Q: The target is the archaeal addiction module toxin RelE: MYEVFTANSKTEKRLNEYLNQRKDIKDKLNRLREKPYKSNGAHRLHGRLAGKWACWLGSNIRSIYVINEEKKQVIIQAVGTHKIY

The starting nanobody is: QVQLVETGGGLVQPGGSLRLSCTASGFTPVLVDDNWVRQAPGKGLEWLSSIDRGDGSTLYADSVKGRFTISRDNAKNTLYLQMNSLQPDDTAVYFCAKAHSPRSIGGKSYWGQGTQVTVSS

Computed backbone of the complex, before any changes:
Amino acid sequence: MYEVFTANSKTEKRLNEYLNQRKDIKDKLNRLREKPYKSNGAHRLHGRLAGKWACWLGSNIRSIYVINEEKKQVIIQAVGTHKIY
Amino acid sequence: QVQLVETGGGLVQPGGSLRLSCTASGFTPVLVDDNWVRQAPGKGLEWLSSIDRGDGSTLYADSVKGRFTISRDNAKNTLYLQMNSLQPDDTAVYFCAKAHSPRSIGGKSYWGQGTQVTVSS
């Protein structure tokens, strides 16, 4: 099982706001801990974002993350409702 | 990694009160909840209370329910334990811990150094 972190304080603050407002965010993050390659519509990104992943955390909330397989960590780079690339 | 530092311990008379604080620094894993745990002299770890990161709901062990109150100030990144009606058997080292399961502190968890609370005449 993976541990989920944020890459920076801006992303952490934004994610905490969603967690306080939405029950479904916690469940989606738990699925990301279990299966970061497959859950929540997870898919690889390409081009400038190669090596990163994207998934859904809610009906209009997306996340971009990297996976450190050696340490079993998911590091959320950005989270938001629109254009977080 | 997250670092946790407890403060507010000390010597108090029976029936007294103390407020413990736990300040976190560094980046915390997103889905851990906050916990208070204690260890009395010569005894094992005793879970006391948890607060859910998402909805703020609280849980208490029966031994402290009604006497202890957990709370959190997200702006200060600080966890509190208000302890009232303290008795000698509350004497212990008190730890804050971040863990995914409020009653299963043995897994991947993050601990402070502890603060001593002594309840004695």

How does it sit, numbering each chain sequentially?

A: Its CDR1 loop lies along a target strand, with V30 pairing backbones with target V4, P29 against target F5 and L31 on a neighboring helix. CDR2 reaches target N16 and K26, and CDR3 target E3 and R33. Every structure and effect on binding here is a computational judgment, not a measurement.

Q: The opening round is K108→L + Y110→R. K108 rests on target E3, and Y110 grazes target E3 and F5. Should I expect binding to stay intact, or change?

A: Change, for the worse, by prediction. No reliable pose emerges, so contacts can't explain why.

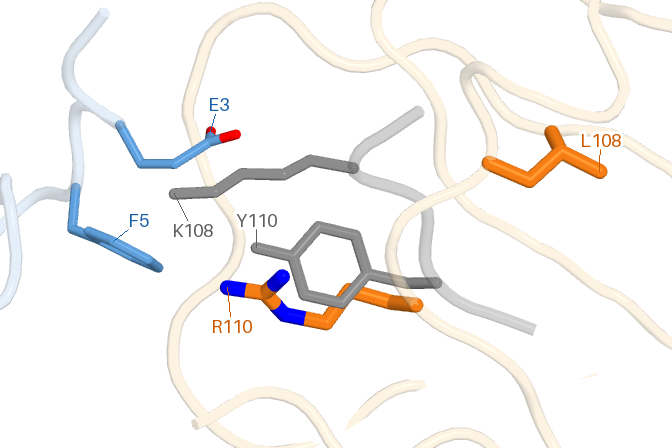
K108→L + Y110→R near target E3 and F5, with old side chains gray, new ones orange and target residues blue. Here and below, any dashes link polar atoms that lie close in one sampled model; only those that persist from model to model count as bonds in the text.

Q: P29 touches target F5, R53 hydrogen-bonds to target N16, and H100 to target E3 and R33. Does P29→S + R53→P + H100→Y compromise binding?

A: Yes, predicted binding suffers. The variant's placement is uncertain, and no single edit can be blamed.

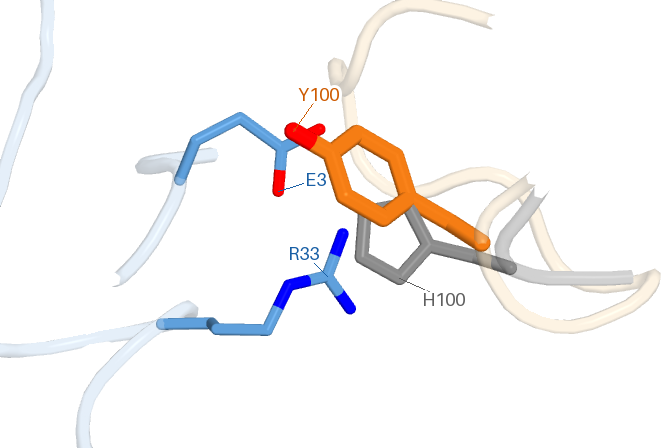
H100→Y near target E3 and R33, overlaid on the earlier pose.

Q: F27 skims target F5 through N8, and D52 forms a salt bridge with target K26. Does F27→N + D52→W weaken or strengthen binding?

A: Neither; it's computed to be steady, so the start remains the current lead. N27 meets target F5 and W52 only brushes target K26, suggesting that bridge is dispensable.

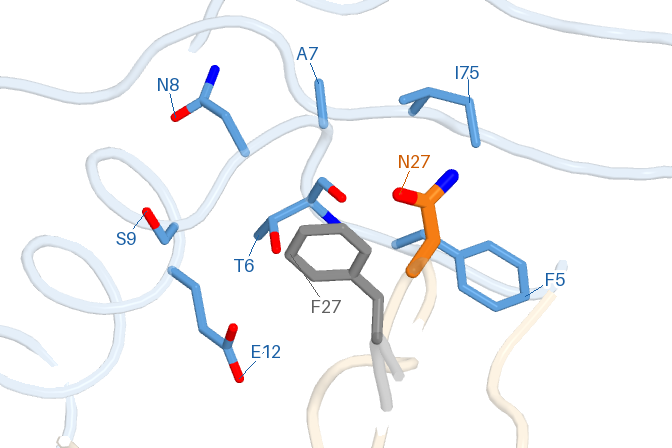
F27→N beside target F5 through S9 and I75.

Q: Next is V30→I + D33→S + R53→K. V30 contacts target V4, F5 and L15, D33 grazes target K26, and R53 bonds to target N16. Will it bind worse?

A: No, about equally as modelled, and the edits are dropped. I30 keeps the backbone pairing and touches target V4 and L29. K53 bridges to target E12, perhaps offsetting the loss of D52's bridge.

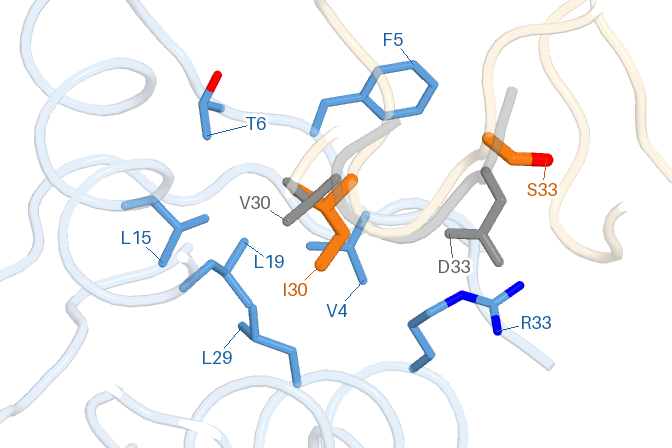
V30→I + D33→S near target V4, F5, L15 and L29.

Q: H100 bonds to and leans on target E3 and R33. Gain, loss or no change from H100→R?

A: A predicted gain, making this the current lead. R100 bridges to target E3, though it lies against the like-charged target R33. F27 reaches target I75 and T28 pairs backbones with target T6, while L31, D52 and R53 each lose a contact. The longer strand pairing may be what helps.

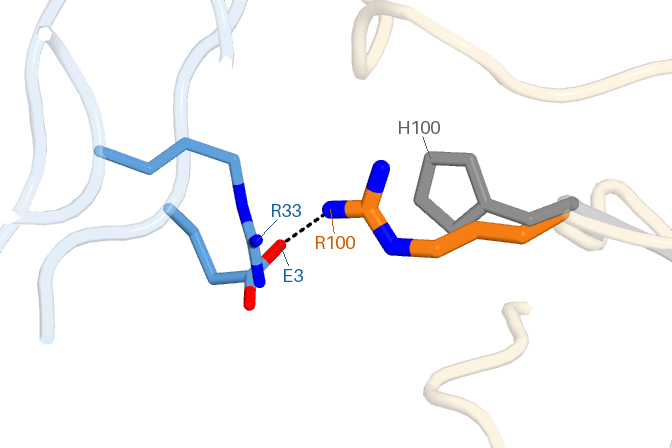
H100→R near target E3 and R33, with the old binder overlaid on the new pose.

Q: V30 still meets target V4, F5 and L15, and R53 now bridges to target E12. Should I expect V30→I + R53→G to leave binding intact?

A: Expect a change for the worse, with no dependable pose. Isoleucine was tolerated earlier, which hints at the glycine, but the backgrounds differ.

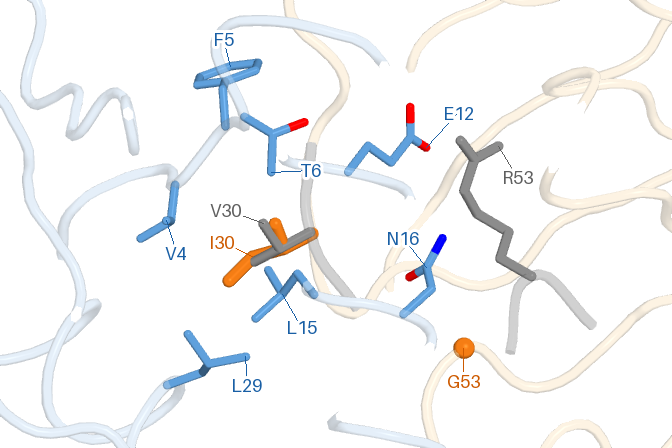
V30→I + R53→G near target V4, E12, L15 and N16.

Q: G54 lightly touches target N16 and N20. Does G54→Q compromise binding relative to the current lead?

A: No, it's predicted to match it, and isn't kept. Q54 lies against both and hydrogen-bonds to target N16, but R100 loses its bridge to target E3, possibly an even trade.

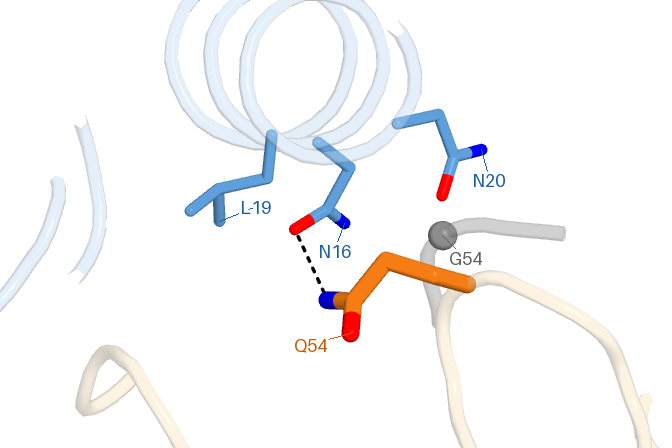
G54→Q near target N16, L19 and N20.

Q: F27 nestles against target F5, A7 and I75, T28 meets target T6 and E12, and Y110 target E3 and F5. Does F27→H + T28→W + Y110→V weaken or strengthen binding?

A: It weakens predicted binding and leaves the pose unresolved. Changing two rings around target F5 could be responsible, though neither edit is isolated.

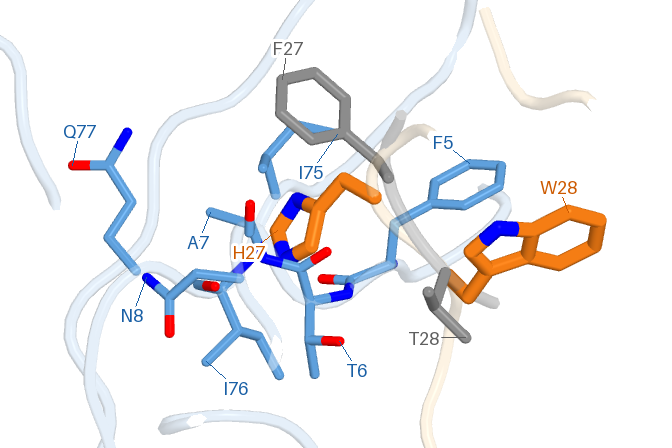
F27→H + T28→W near target F5, T6, A7 and I75, overlaid on the earlier pose.

Q: T28 bonds to target T6 and rests on target E12, while D52 now has no stable partner. Is T28→S + D52→N going to bind worse?

A: No, better in the prediction, and both edits carry forward. S28 retains the backbone pairing and hydrogen-bonds to target E12; N52 stays unengaged. The new bond may help, as might removing a charge.

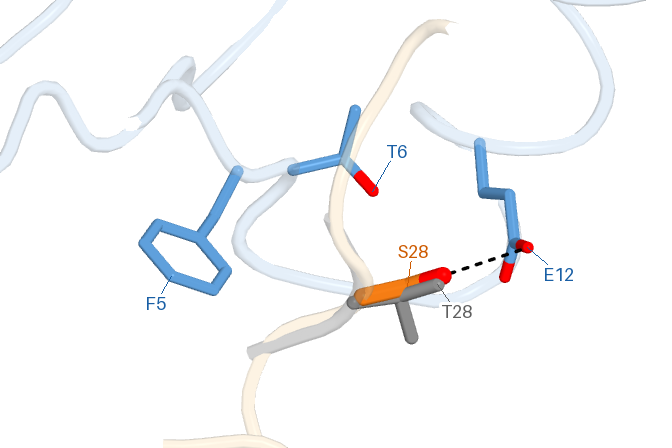
T28→S near target F5, T6 and E12.

Q: P29 sits against target F5. Gain, loss or no change from P29→A?

A: A large predicted loss, with no convincing pose. Proline probably both fits against the aromatic ring and holds the loop's backbone in shape for pairing.

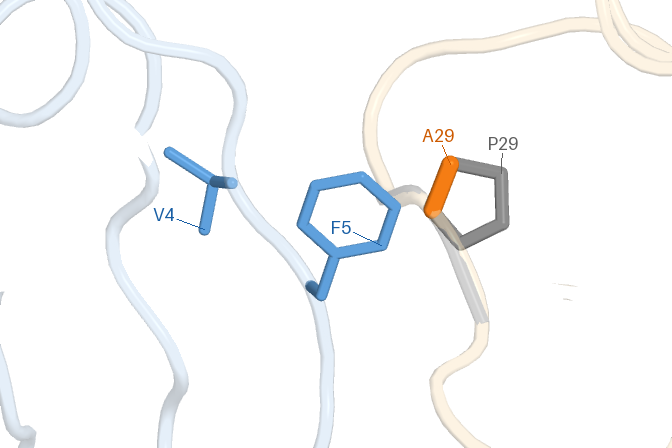
P29→A beside target V4 and F5.

Q: S28 bonds to target T6 and E12, P29 meets target F5, and V30 target V4, F5 and L15. Should I expect S28→I + P29→L + V30→L to change binding?

A: Yes, for the worse, as computed. Both backbone pairings survive and the new side chains touch more of the target, but L31 leaves target L19 and K26, and Y110 loses its bond to target E3. Extra bulk may displace neighbors.

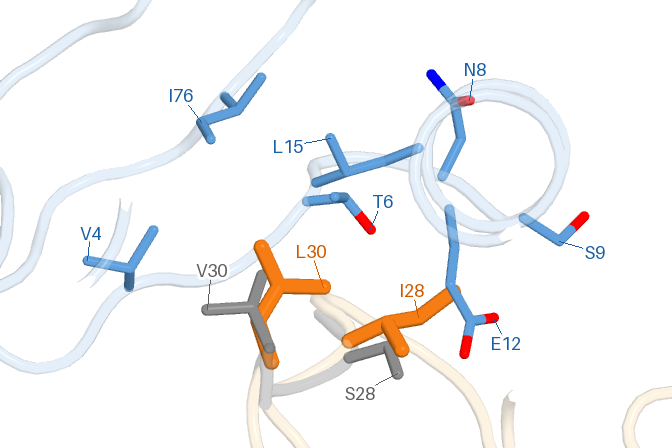
S28→I + V30→L near target V4, T6, E12 and L15.

Q: P29→D + R53→P alters the residues touching target F5 and bridging to target E12. Does it compromise binding?

A: Yes, severely, the prediction says, and no pose is trustworthy. That fits a need for P29, although P53 could also distort CDR2.

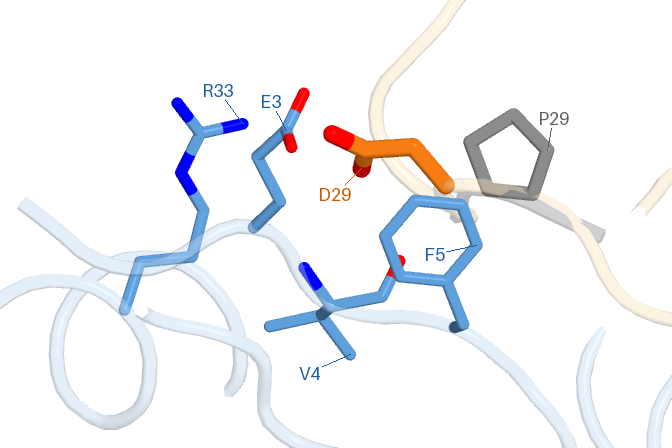
P29→D near target E3, V4, F5 and R33.

Q: F27 spans target F5, A7 and I75. Does F27→V weaken or strengthen binding?

A: It weakens modelled binding. Of those three, V27 keeps only target F5, presumably being too short. The earlier tolerance of asparagine came before F27 had settled into this patch.

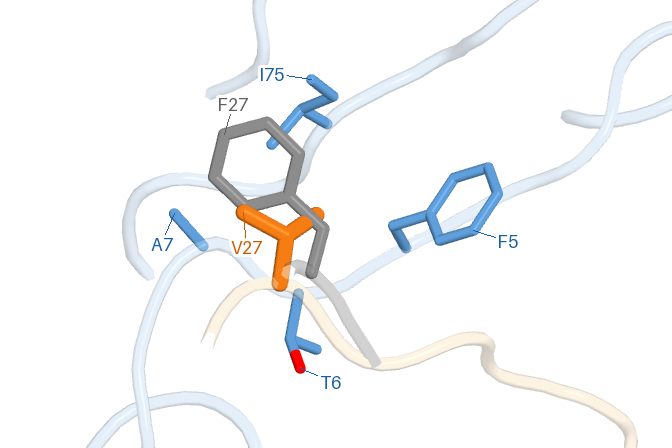
F27→V near target F5, A7 and I75.

Q: L31 lies against target L19, K26 and L29. Is the L31→D variant going to bind worse?

A: No, it's predicted to bind better and becomes the current lead. D31 still touches target L19 and K26 and adds a salt bridge to that lysine, while V30 picks up target L29. Charge pairing apparently suits this spot better than hydrophobic contact alone.

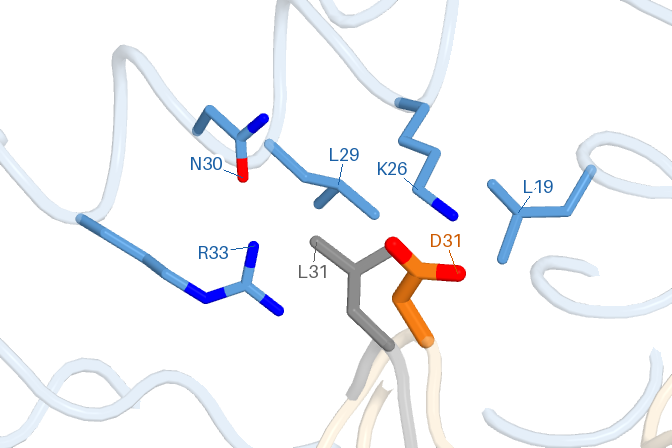
L31→D near target L19, K26 and L29.

Q: V30 contacts target V4, F5, L15, L29 and R33, R100 target N30 and R33, and Y110 target E3 and F5. Gain, loss or no change from V30→T + R100→K + Y110→A?

A: A large computed loss, and the pose shifts. T30 keeps the pairing but loses target L29, K100 stays near the positive target R33 without bonding to target N30, and A110 disengages. D31's bridge also breaks, so the damage may be cumulative.

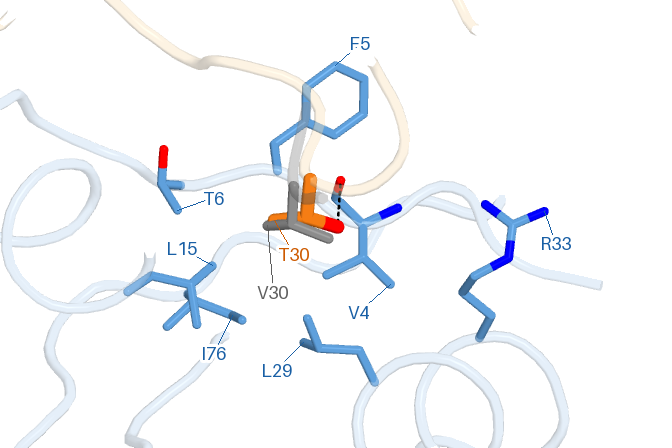
V30→T near target V4, F5, L15 and L29.

Q: P29 touches target F5, D31 bridges to target K26, and R100 bonds to target N30. Should I expect P29→N + D31→F + R100→K to leave binding intact?

A: Expect it to be far worse. The binder can't be placed reliably; losing both the proline and the acid is a plausible cause.

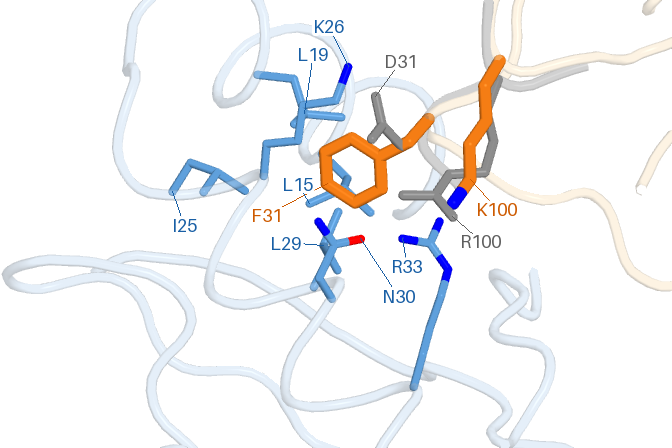
D31→F + R100→K near target K26, N30 and R33, overlaid on the earlier pose.

Q: S28 bonds to target T6 and E12, R53 now just grazes target N16, and G54 brushes target N20. Does S28→F + R53→L + G54→N compromise binding?

A: No, it's a predicted improvement, and all three are kept. F28 preserves the pairing and covers target N8, S9 and E12. N54 rests on target N20, L53 makes only glancing contact, and framework V2 reaches target F5. Broader packing may explain it, but the credit can't be divided.

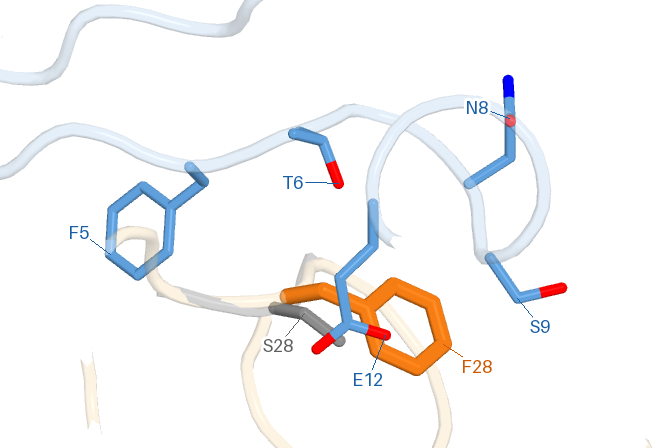
S28→F near target T6, N8, S9 and E12.

Q: F27 contacts target F5, A7 and I75, V30 target V4, F5, L15 and L29, and N54 target N20. Does F27→W + V30→L + N54→Y weaken or strengthen binding?

A: It greatly weakens predicted binding, leaving no credible pose. All three side chains grow, so crowding is possible.

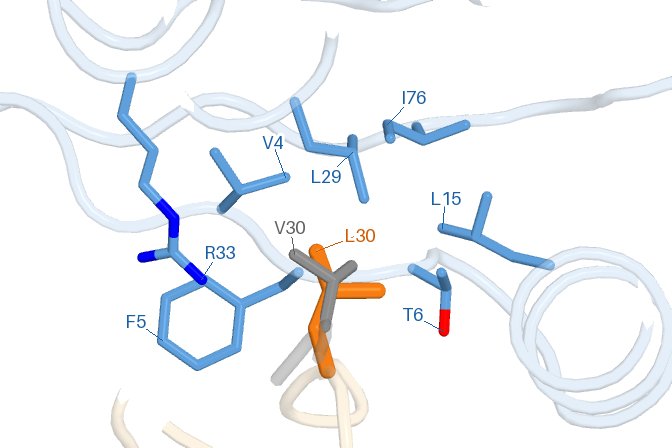
V30→L near target V4, F5, L15 and L29.

Q: Which design is best overall?

A: The one carrying T28→F + L31→D + D52→N + R53→L + G54→N + H100→R, predicted to bind far better than the start, with a confidently modelled interface: QVQLVETGGGLVQPGGSLRLSCTASGFFPVDVDDNWVRQAPGKGLEWLSSINLNDGSTLYADSVKGRFTISRDNAKNTLYLQMNSLQPDDTAVYFCAKARSPRSIGGKSYWGQGTQVTVSS

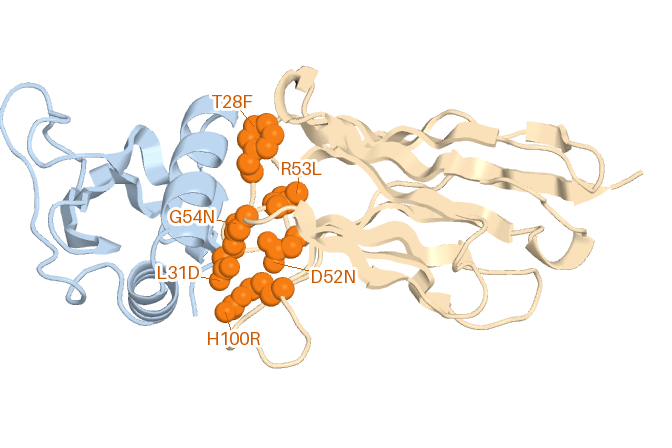
The final complex, with the target pale blue, the binder pale orange and side chains changed from the start as orange spheres.

Q: What does this target want from a binder?

A: The predictions favor a CDR1 that extends the target's sheet, with binder positions 28 and 30 pairing backbones with target T6 and V4. Around target F5 they favor phenylalanine at 27, proline at 29 and a compact, hydrophobic valine at 30. Position 28 accepts serine or phenylalanine, and an acid at 31 complements target K26. In CDR3, they favor arginine at 100, with K108 and Y110 retained beside target E3.

CDR2 looks more forgiving, although variants with proline or glycine at 53 fare worse. The predictions argue against replacing P29, shrinking F27 once it is seated, or enlarging several closely fitted residues at once.